# Helix Swaps on a Three-Helix Minibinder Against a Phage ABA Sandwich Domain

## The starting design and how it sits

The target is a phage ABA sandwich domain-containing protein known from a viral metagenome. No laboratory measurements enter this account: the structures, contacts and binding effects are all computational predictions, and whether any of these designs really binds is unknown.

Target sequence: MEGRVNQEQIDLIATKVMGWKRQHACGIEWWADESFRIISDCEATGVIIDVDDFNPYECWGSAGMVWDKLVELGYRLLAQGITEGCMATWITEDSTDSTGICGGFTEAIAQAALKIAEGGVER

Starting binder sequence: SMSRSEILASAQQFVKELLEQNPGASQETRDQLARMLEKAKNAKSRREFRRIIRLTIVAAIGLNQ

The binder is a 65-residue minibinder of three helices. In the model, its third helix runs over the target's strands, where Ile53 and Ile57 meet target Ile28, and Ile57 and Val58 meet target Trp30. Leu55 reaches target Phe36, Cys42 and Ile48. The first helix and the loop before it gather around target Cys26, through Met2, Ser10 and Phe14. Charge frames this greasy centre. Arg35 and Lys39 of the second helix form salt bridges with target Asp41, while Arg50 and Arg54 of the third do so with target Asp50. Arg47 pairs with target Asp53, and the side chain of Arg51 hydrogen-bonds to the backbone of target Cys42.

Each mutant below is compared with the reference, meaning the best design up to that point.

## Leucine 55 to alanine with valine 58 to methionine

This double mutant swaps leucine 55 to alanine and valine 58 to methionine, both on helix 3. Predicted affinity rises, and both swaps enter the reference. Leu55 had covered target Phe36, Cys42 and Ile48, whereas Ala55 makes only marginal contact there. Met58 keeps the valine's partners, target Trp30 and Phe36. A longer, flexible side chain may fill the space beside these aromatics better, but the swaps come together and neither can be credited alone.

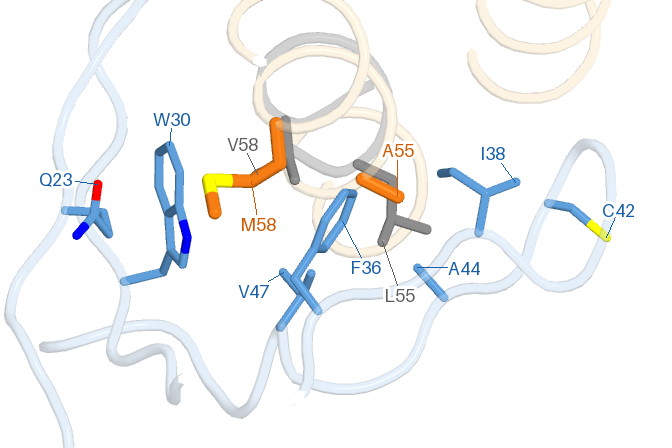
Close-up of leucine 55 to alanine and valine 58 to methionine, with the old side chains gray, the new ones orange and target residues including Trp30, Phe36 and Cys42 blue. Here and below, any dashes link polar atoms that lie close in one sampled model; the text goes by what most predictions agree on, which may be fewer bonds.

## Arginine 51 to tyrosine

Here arginine 51, on helix 3, becomes tyrosine. Predicted binding is stronger again, and the swap joins the reference. The arginine's hydrogen bond to the backbone of target Cys42 is gone; in its place the tyrosine ring lies against target Ile48. Arg54 also regains its contact and backbone hydrogen bond at Ile48. An aromatic ring probably suits this hydrophobic neighbour better than a charged chain does.

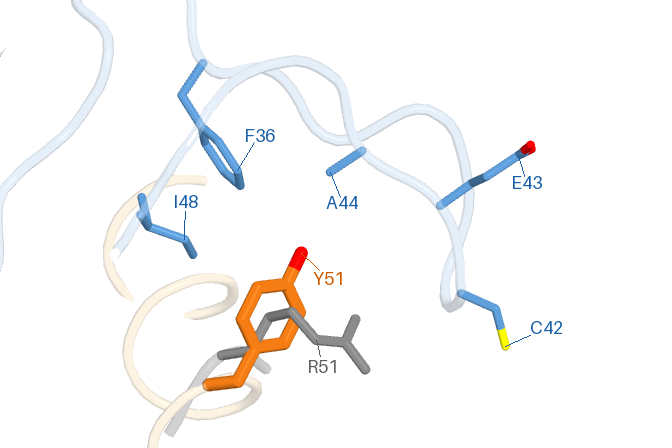
Close-up of arginine 51 to tyrosine, near target Phe36, Cys42, Ala44 and Ile48.

## Phenylalanine 14 to valine

The next mutant shortens phenylalanine 14, on helix 1, to valine. The calculation sees no real change, and the reference stands. Phe14 rests on target Cys26, which Val14 only grazes, and Ile57 loses its contact with target Ala25. Arg54 meanwhile gains contacts with target Ile28 and Asp50, which may offset the loss.

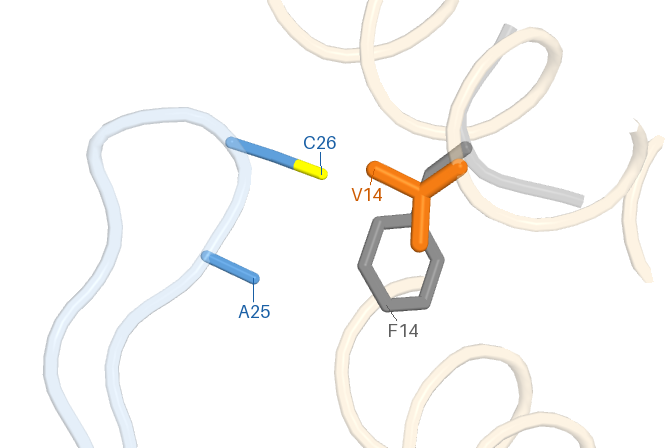
Close-up of phenylalanine 14 to valine, near target Ala25 and Cys26.

## Serine 10 to alanine with isoleucine 61 to arginine

Two swaps are combined: serine 10 to alanine on helix 1, and isoleucine 61 to arginine near the end of helix 3. Predicted affinity stays level, so neither is carried forward. Ala10 still sits against target Cys26. Ile61 hardly meets target Gln23, while Arg61 hydrogen-bonds to Gln23 and to the backbone of target His24. The cost of drawing a charged group out of water may cancel what those bonds bring.

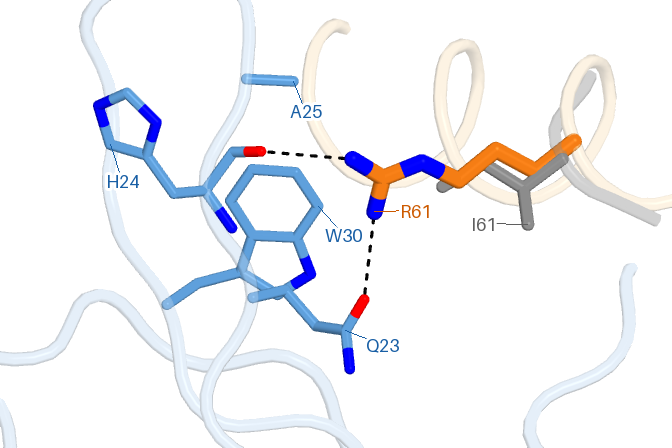
Close-up of isoleucine 61 to arginine, near target Gln23, His24, Ala25 and Trp30.

## Alanine 11 to serine

Alanine 11, on helix 1, is swapped to serine. Predicted binding is essentially unchanged, and the reference is kept. Both side chains have only slight contact with target Cys26. Serine is barely larger than alanine, so the close approach of the helix is presumably undisturbed.

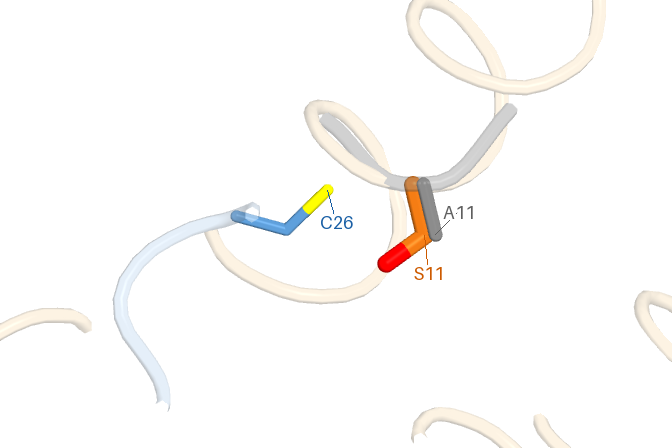
Close-up of alanine 11 to serine, near target Cys26.

## Alanine 11 to arginine

At the same position, alanine 11 now becomes arginine. The calculation strongly disfavors this mutant, and the swap is dropped. Where alanine lightly touches target Cys26, the arginine mutant gives no reliable placement of the binder on the target, so its contacts cannot be read. A long, charged side chain is likely too bulky for a spot that accepts serine.

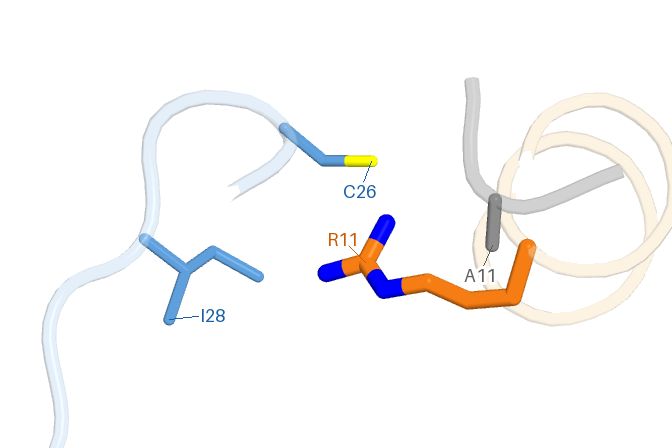
Close-up of alanine 11 to arginine, near target Cys26 and Ile28.

## Serine 45 to threonine

Serine 45, in the loop before helix 3, is swapped to threonine. Predicted affinity does not move, and the reference remains as it was. Neither residue has a lasting contact with the target, which fits the flat response to one added methyl group.

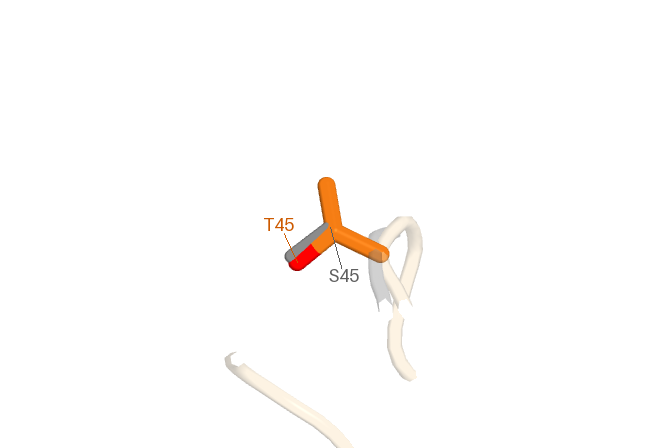
Close-up of serine 45 to threonine, with no target residue close enough to be drawn.

## Serine 10 to alanine with glycine 62 to alanine

This mutant pairs serine 10 to alanine with glycine 62 to alanine, the latter near the end of helix 3. Predicted binding holds steady, and neither swap is adopted. Residue 10 keeps its place against target Cys26 with or without the hydroxyl, and residue 62 touches nothing on the target in either form.

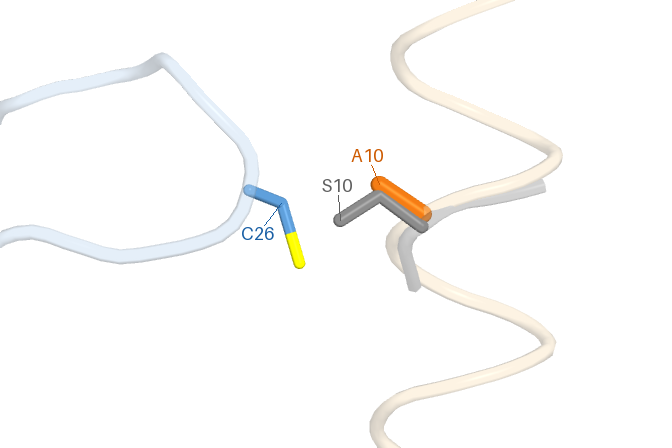
Close-up of serine 10 to alanine, near target Cys26.

## Alanine 59 to arginine with isoleucine 61 to arginine

Alanine 59 and isoleucine 61, both on helix 3, become arginine together. The calculation rates the pair about equal to the reference, which is retained. Arg59 lies along target Ile38, which Ala59 hardly reached, and Arg61 again hydrogen-bonds to target Gln23 and the backbone of His24. As before, the extra contacts bring no predicted gain, perhaps because burying charge costs as much as it returns.

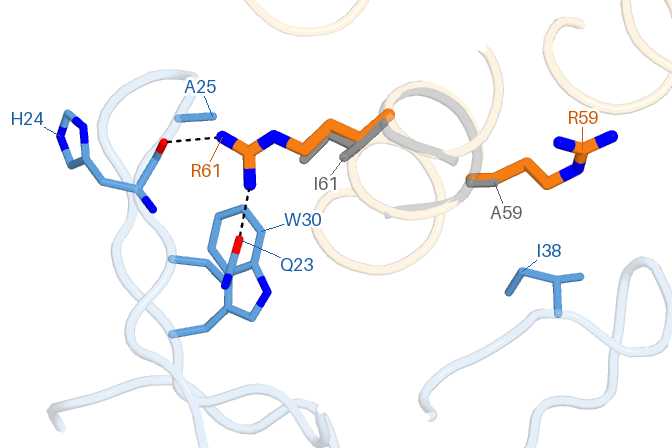
Close-up of isoleucine 61 to arginine and alanine 59 to arginine, near target Gln23, His24, Trp30 and Ile38.

## Alanine 11 to glutamine with tyrosine 51 to proline

Alanine 11 to glutamine is joined by tyrosine 51 to proline. Predicted affinity falls sharply, and both swaps are discarded. The reference has Ala11 close to target Cys26 and Tyr51 against target Ile48; the mutant has no dependable pose from which to read new contacts. Proline disrupts helices and removes the aromatic ring, while glutamine adds bulk at position 11. Either could be responsible.

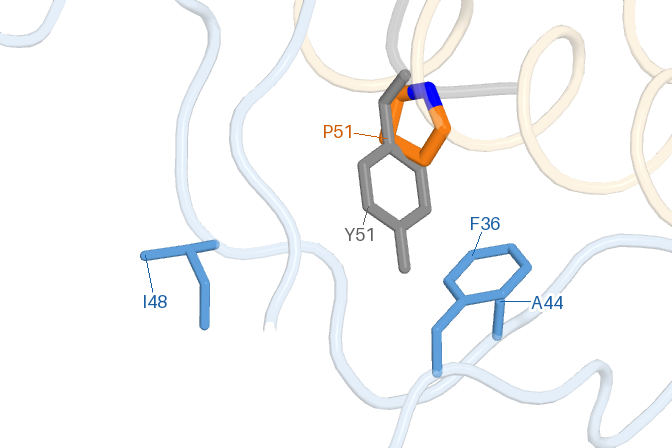
Close-up of tyrosine 51 to proline, near target Phe36, Ala44 and Ile48.

## Phenylalanine 14 to isoleucine

Phenylalanine 14 is swapped to isoleucine. Predicted binding is weaker, and the reference keeps its phenylalanine. Ile14 makes only light contact with target Ala25 and Cys26. As in the valine mutant, Ile57 loses Ala25 while Arg54 gains Ile28 and Asp50. Here, however, Arg54 also gives up its contact and backbone hydrogen bond at target Ile48, which may be what separates the two mutants.

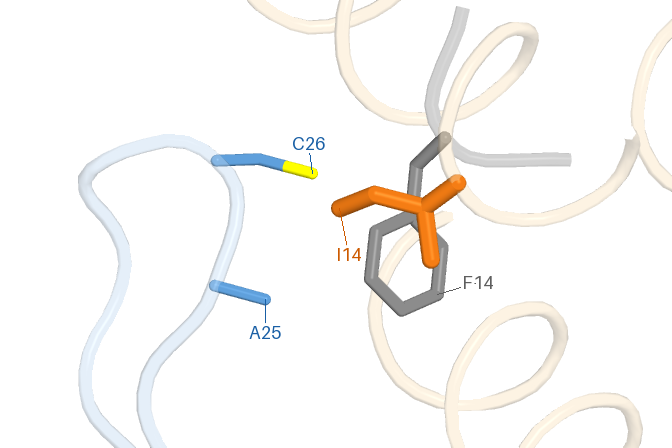
Close-up of phenylalanine 14 to isoleucine, near target Ala25 and Cys26.

## Methionine 58 to phenylalanine

Methionine 58, on helix 3, becomes phenylalanine. This swap is heavily disfavored by the calculation and goes no further. Met58 touches target Gln23, Trp30, Ala32 and Phe36. Phe58 keeps Trp30 and Phe36 but spreads to Ile38, Cys42, Glu43, Ala44 and Val47 as the whole binder shifts. The salt bridge between Arg35 and target Asp41 is lost, as is Met2's contact with Cys26. The rigid ring probably does not fit the space that methionine fills, and more contacts at this one residue do not compensate.

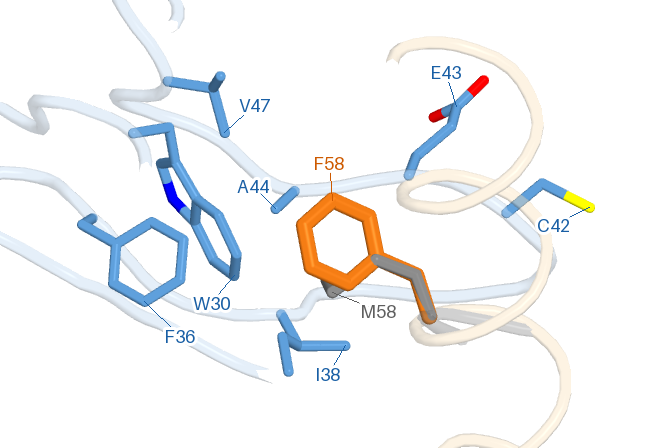
Close-up of methionine 58 to phenylalanine, with the old binder laid onto the new pose, near target Trp30, Phe36, Ile38 and Cys42.

## Arginine 50 to glutamine

On helix 3, arginine 50 is swapped to glutamine. Predicted affinity drops by a large margin, and the arginine stays. Arg50 covers target Ile28 and forms a salt bridge with target Asp50; Gln50 only brushes both. Glutamine is polar but uncharged, so it cannot replace the salt bridge, the likeliest reason for the fall. Ile7 also loses target Ile28, and Arg54 loses its hold on Ile48.

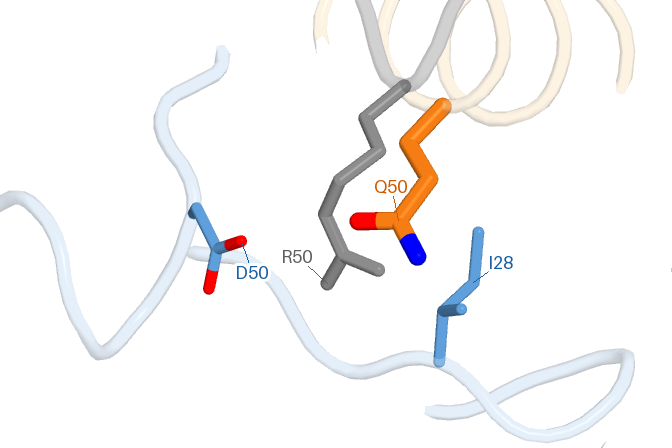
Close-up of arginine 50 to glutamine, near target Ile28 and Asp50.

## Phenylalanine 14 to tyrosine

Phenylalanine 14 is exchanged for tyrosine, which adds a hydroxyl to the ring. Predicted binding is unaltered to any meaningful degree, and the reference does not change. Tyr14 holds target Cys26 and adds Ala25, while Gln32 gains a hydrogen bond to target Asp41. Keeping the aromatic ring probably preserves the fit, though the added contacts earn nothing visible.

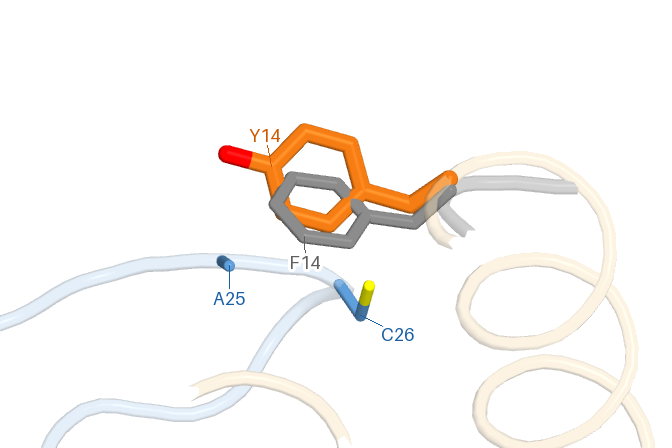
Close-up of phenylalanine 14 to tyrosine, near target Ala25 and Cys26.

## Serine 10 to valine

Serine 10 now becomes valine. The calculation disfavors the swap, and serine is retained. Val10 still sits on target Cys26, but Met2 loses its own contact with that residue. The bulkier side chain may crowd a site that takes alanine without penalty.

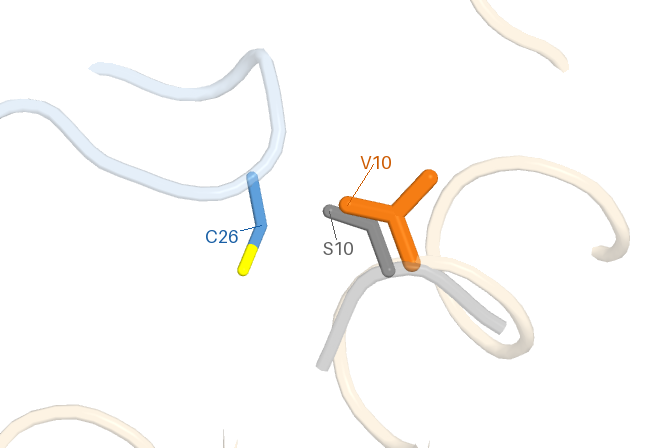
Close-up of serine 10 to valine, near target Cys26.

## Serine 10 to tryptophan with isoleucine 57 to tyrosine

Serine 10 to tryptophan is combined with isoleucine 57 to tyrosine on helix 3. Predicted binding is far weaker, and neither swap is kept. Trp10 spans target Ala25 and Cys26, but Phe14 is displaced from Cys26. Tyr57 retains Ala25 and Trp30 while losing the Cys26 contact that Ile57 had. Two larger side chains probably overfill this region, though the pair does not show which does the harm.

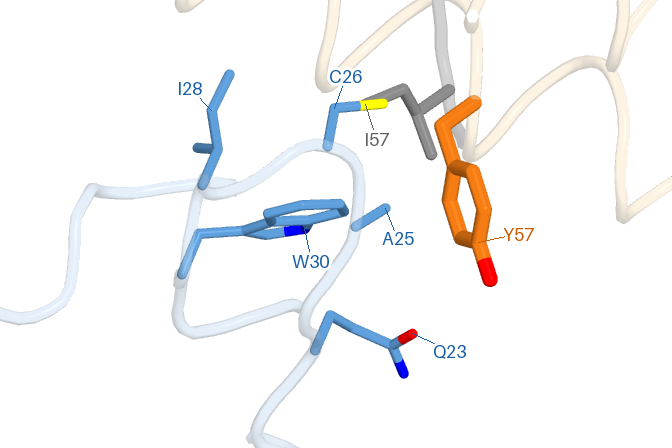
Close-up of isoleucine 57 to tyrosine, near target Ala25, Cys26, Ile28 and Trp30.

## Glutamine 32 to isoleucine with methionine 58 to alanine

Glutamine 32, on helix 2, becomes isoleucine while methionine 58 becomes alanine. Predicted affinity falls steeply, and the reference is untouched. Ile32 rests on target Ser40, where Gln32 had slight contact with Ile38, Ser40 and Asp41. Ala58 keeps target Phe36 but loses Gln23, Trp30 and Ala32. That lost hydrophobic cover is a plausible cause, but a greasy side chain beside polar Ser40 could contribute too.

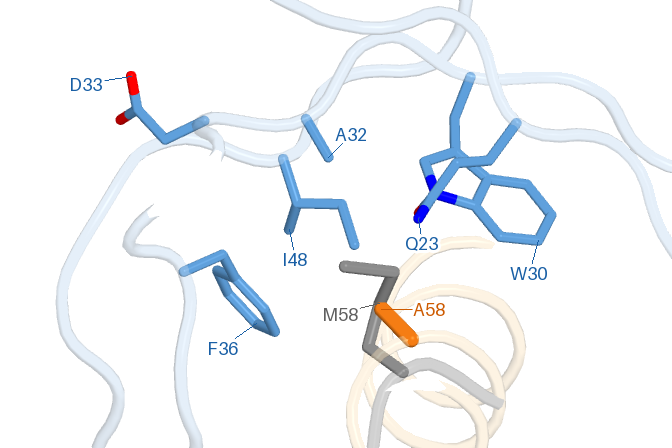
Close-up of methionine 58 to alanine, near target Gln23, Trp30, Ala32 and Phe36.

## Serine 10 to alanine

Serine 10 to alanine is now made alone. Predicted affinity is again flat, and the swap is not carried forward. Ala10 keeps the contact with target Cys26, and Lys39 gains one with target Cys42. The serine hydroxyl seems to matter little here, in line with both earlier pairings.

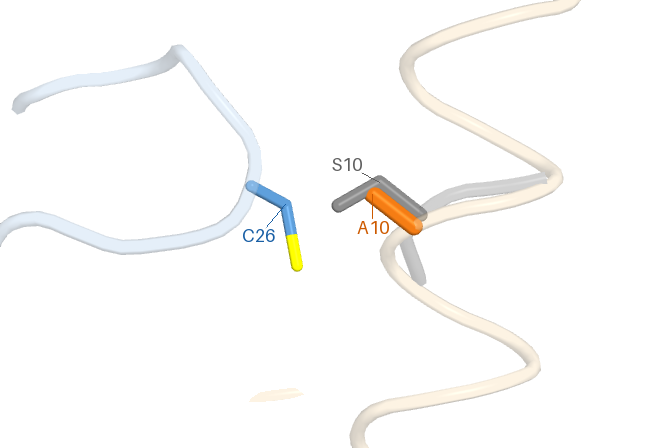
Close-up of serine 10 to alanine, near target Cys26.

## The resulting design

The best design is the one reached with arginine 51 to tyrosine. It carries three swaps from the start: tyrosine at 51, alanine at 55 and methionine at 58. Its predicted binding is far stronger than that of the starting design, and its modelled interface is confident.

Final binder sequence: SMSRSEILASAQQFVKELLEQNPGASQETRDQLARMLEKAKNAKSRREFRYIIRATIMAAIGLNQ

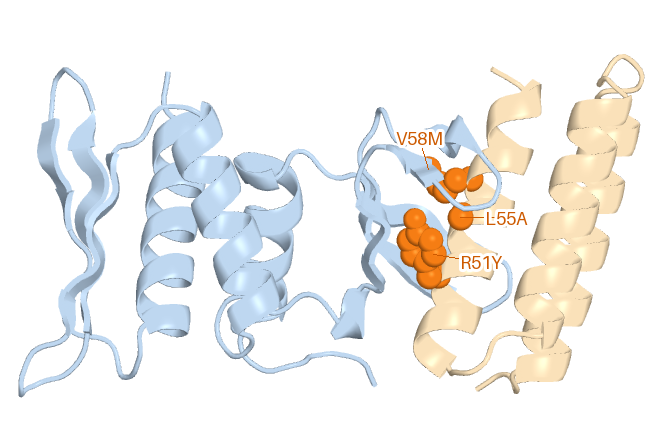
The whole final complex, with the target pale blue, the binder pale orange and the side chains that differ from the start, at positions 51, 55 and 58, as orange spheres.

## What this target wants from a binder

The predictions favor a third helix that is hydrophobic along its centre and positively charged where it meets target Asp50. Arginine at 50 is the clearest charged requirement, since neutral glutamine costs a great deal. Arg54, bound to Asp50 and the backbone of Ile48, and Arg35, paired with Asp41, look valuable from their contacts, but neither is tested directly.

Position 51 favors tyrosine over arginine, against target Ile48; proline fares badly there, though only alongside a swap at 11. Position 58 favors methionine, which covers target Trp30 and Phe36. Phenylalanine is strongly disfavored, and alanine looks too small, although it is tried only with a change at 32. Alanine at 55 is accepted beside Met58, but its own share of the gain is unknown. Isoleucine at 57 appears well suited to Ala25, Cys26 and Trp30, with the same caution, as its one replacement comes with tryptophan at 10.

Around target Cys26, the first helix should stay slim. Position 10 takes serine or alanine, while valine is worse. Position 11 takes alanine or serine, but not arginine. Position 14 accepts phenylalanine, tyrosine or valine, yet not isoleucine, so size alone is no guide there.

Finally, added contacts are not added affinity. Arginines at 59 and 61 gain partners without predicted benefit, and small changes at 45 and 62, away from the target, leave the prediction where it was. The predictions favor protecting the fit of the third helix and its salt bridge to Asp50 over adding bulk or charge elsewhere.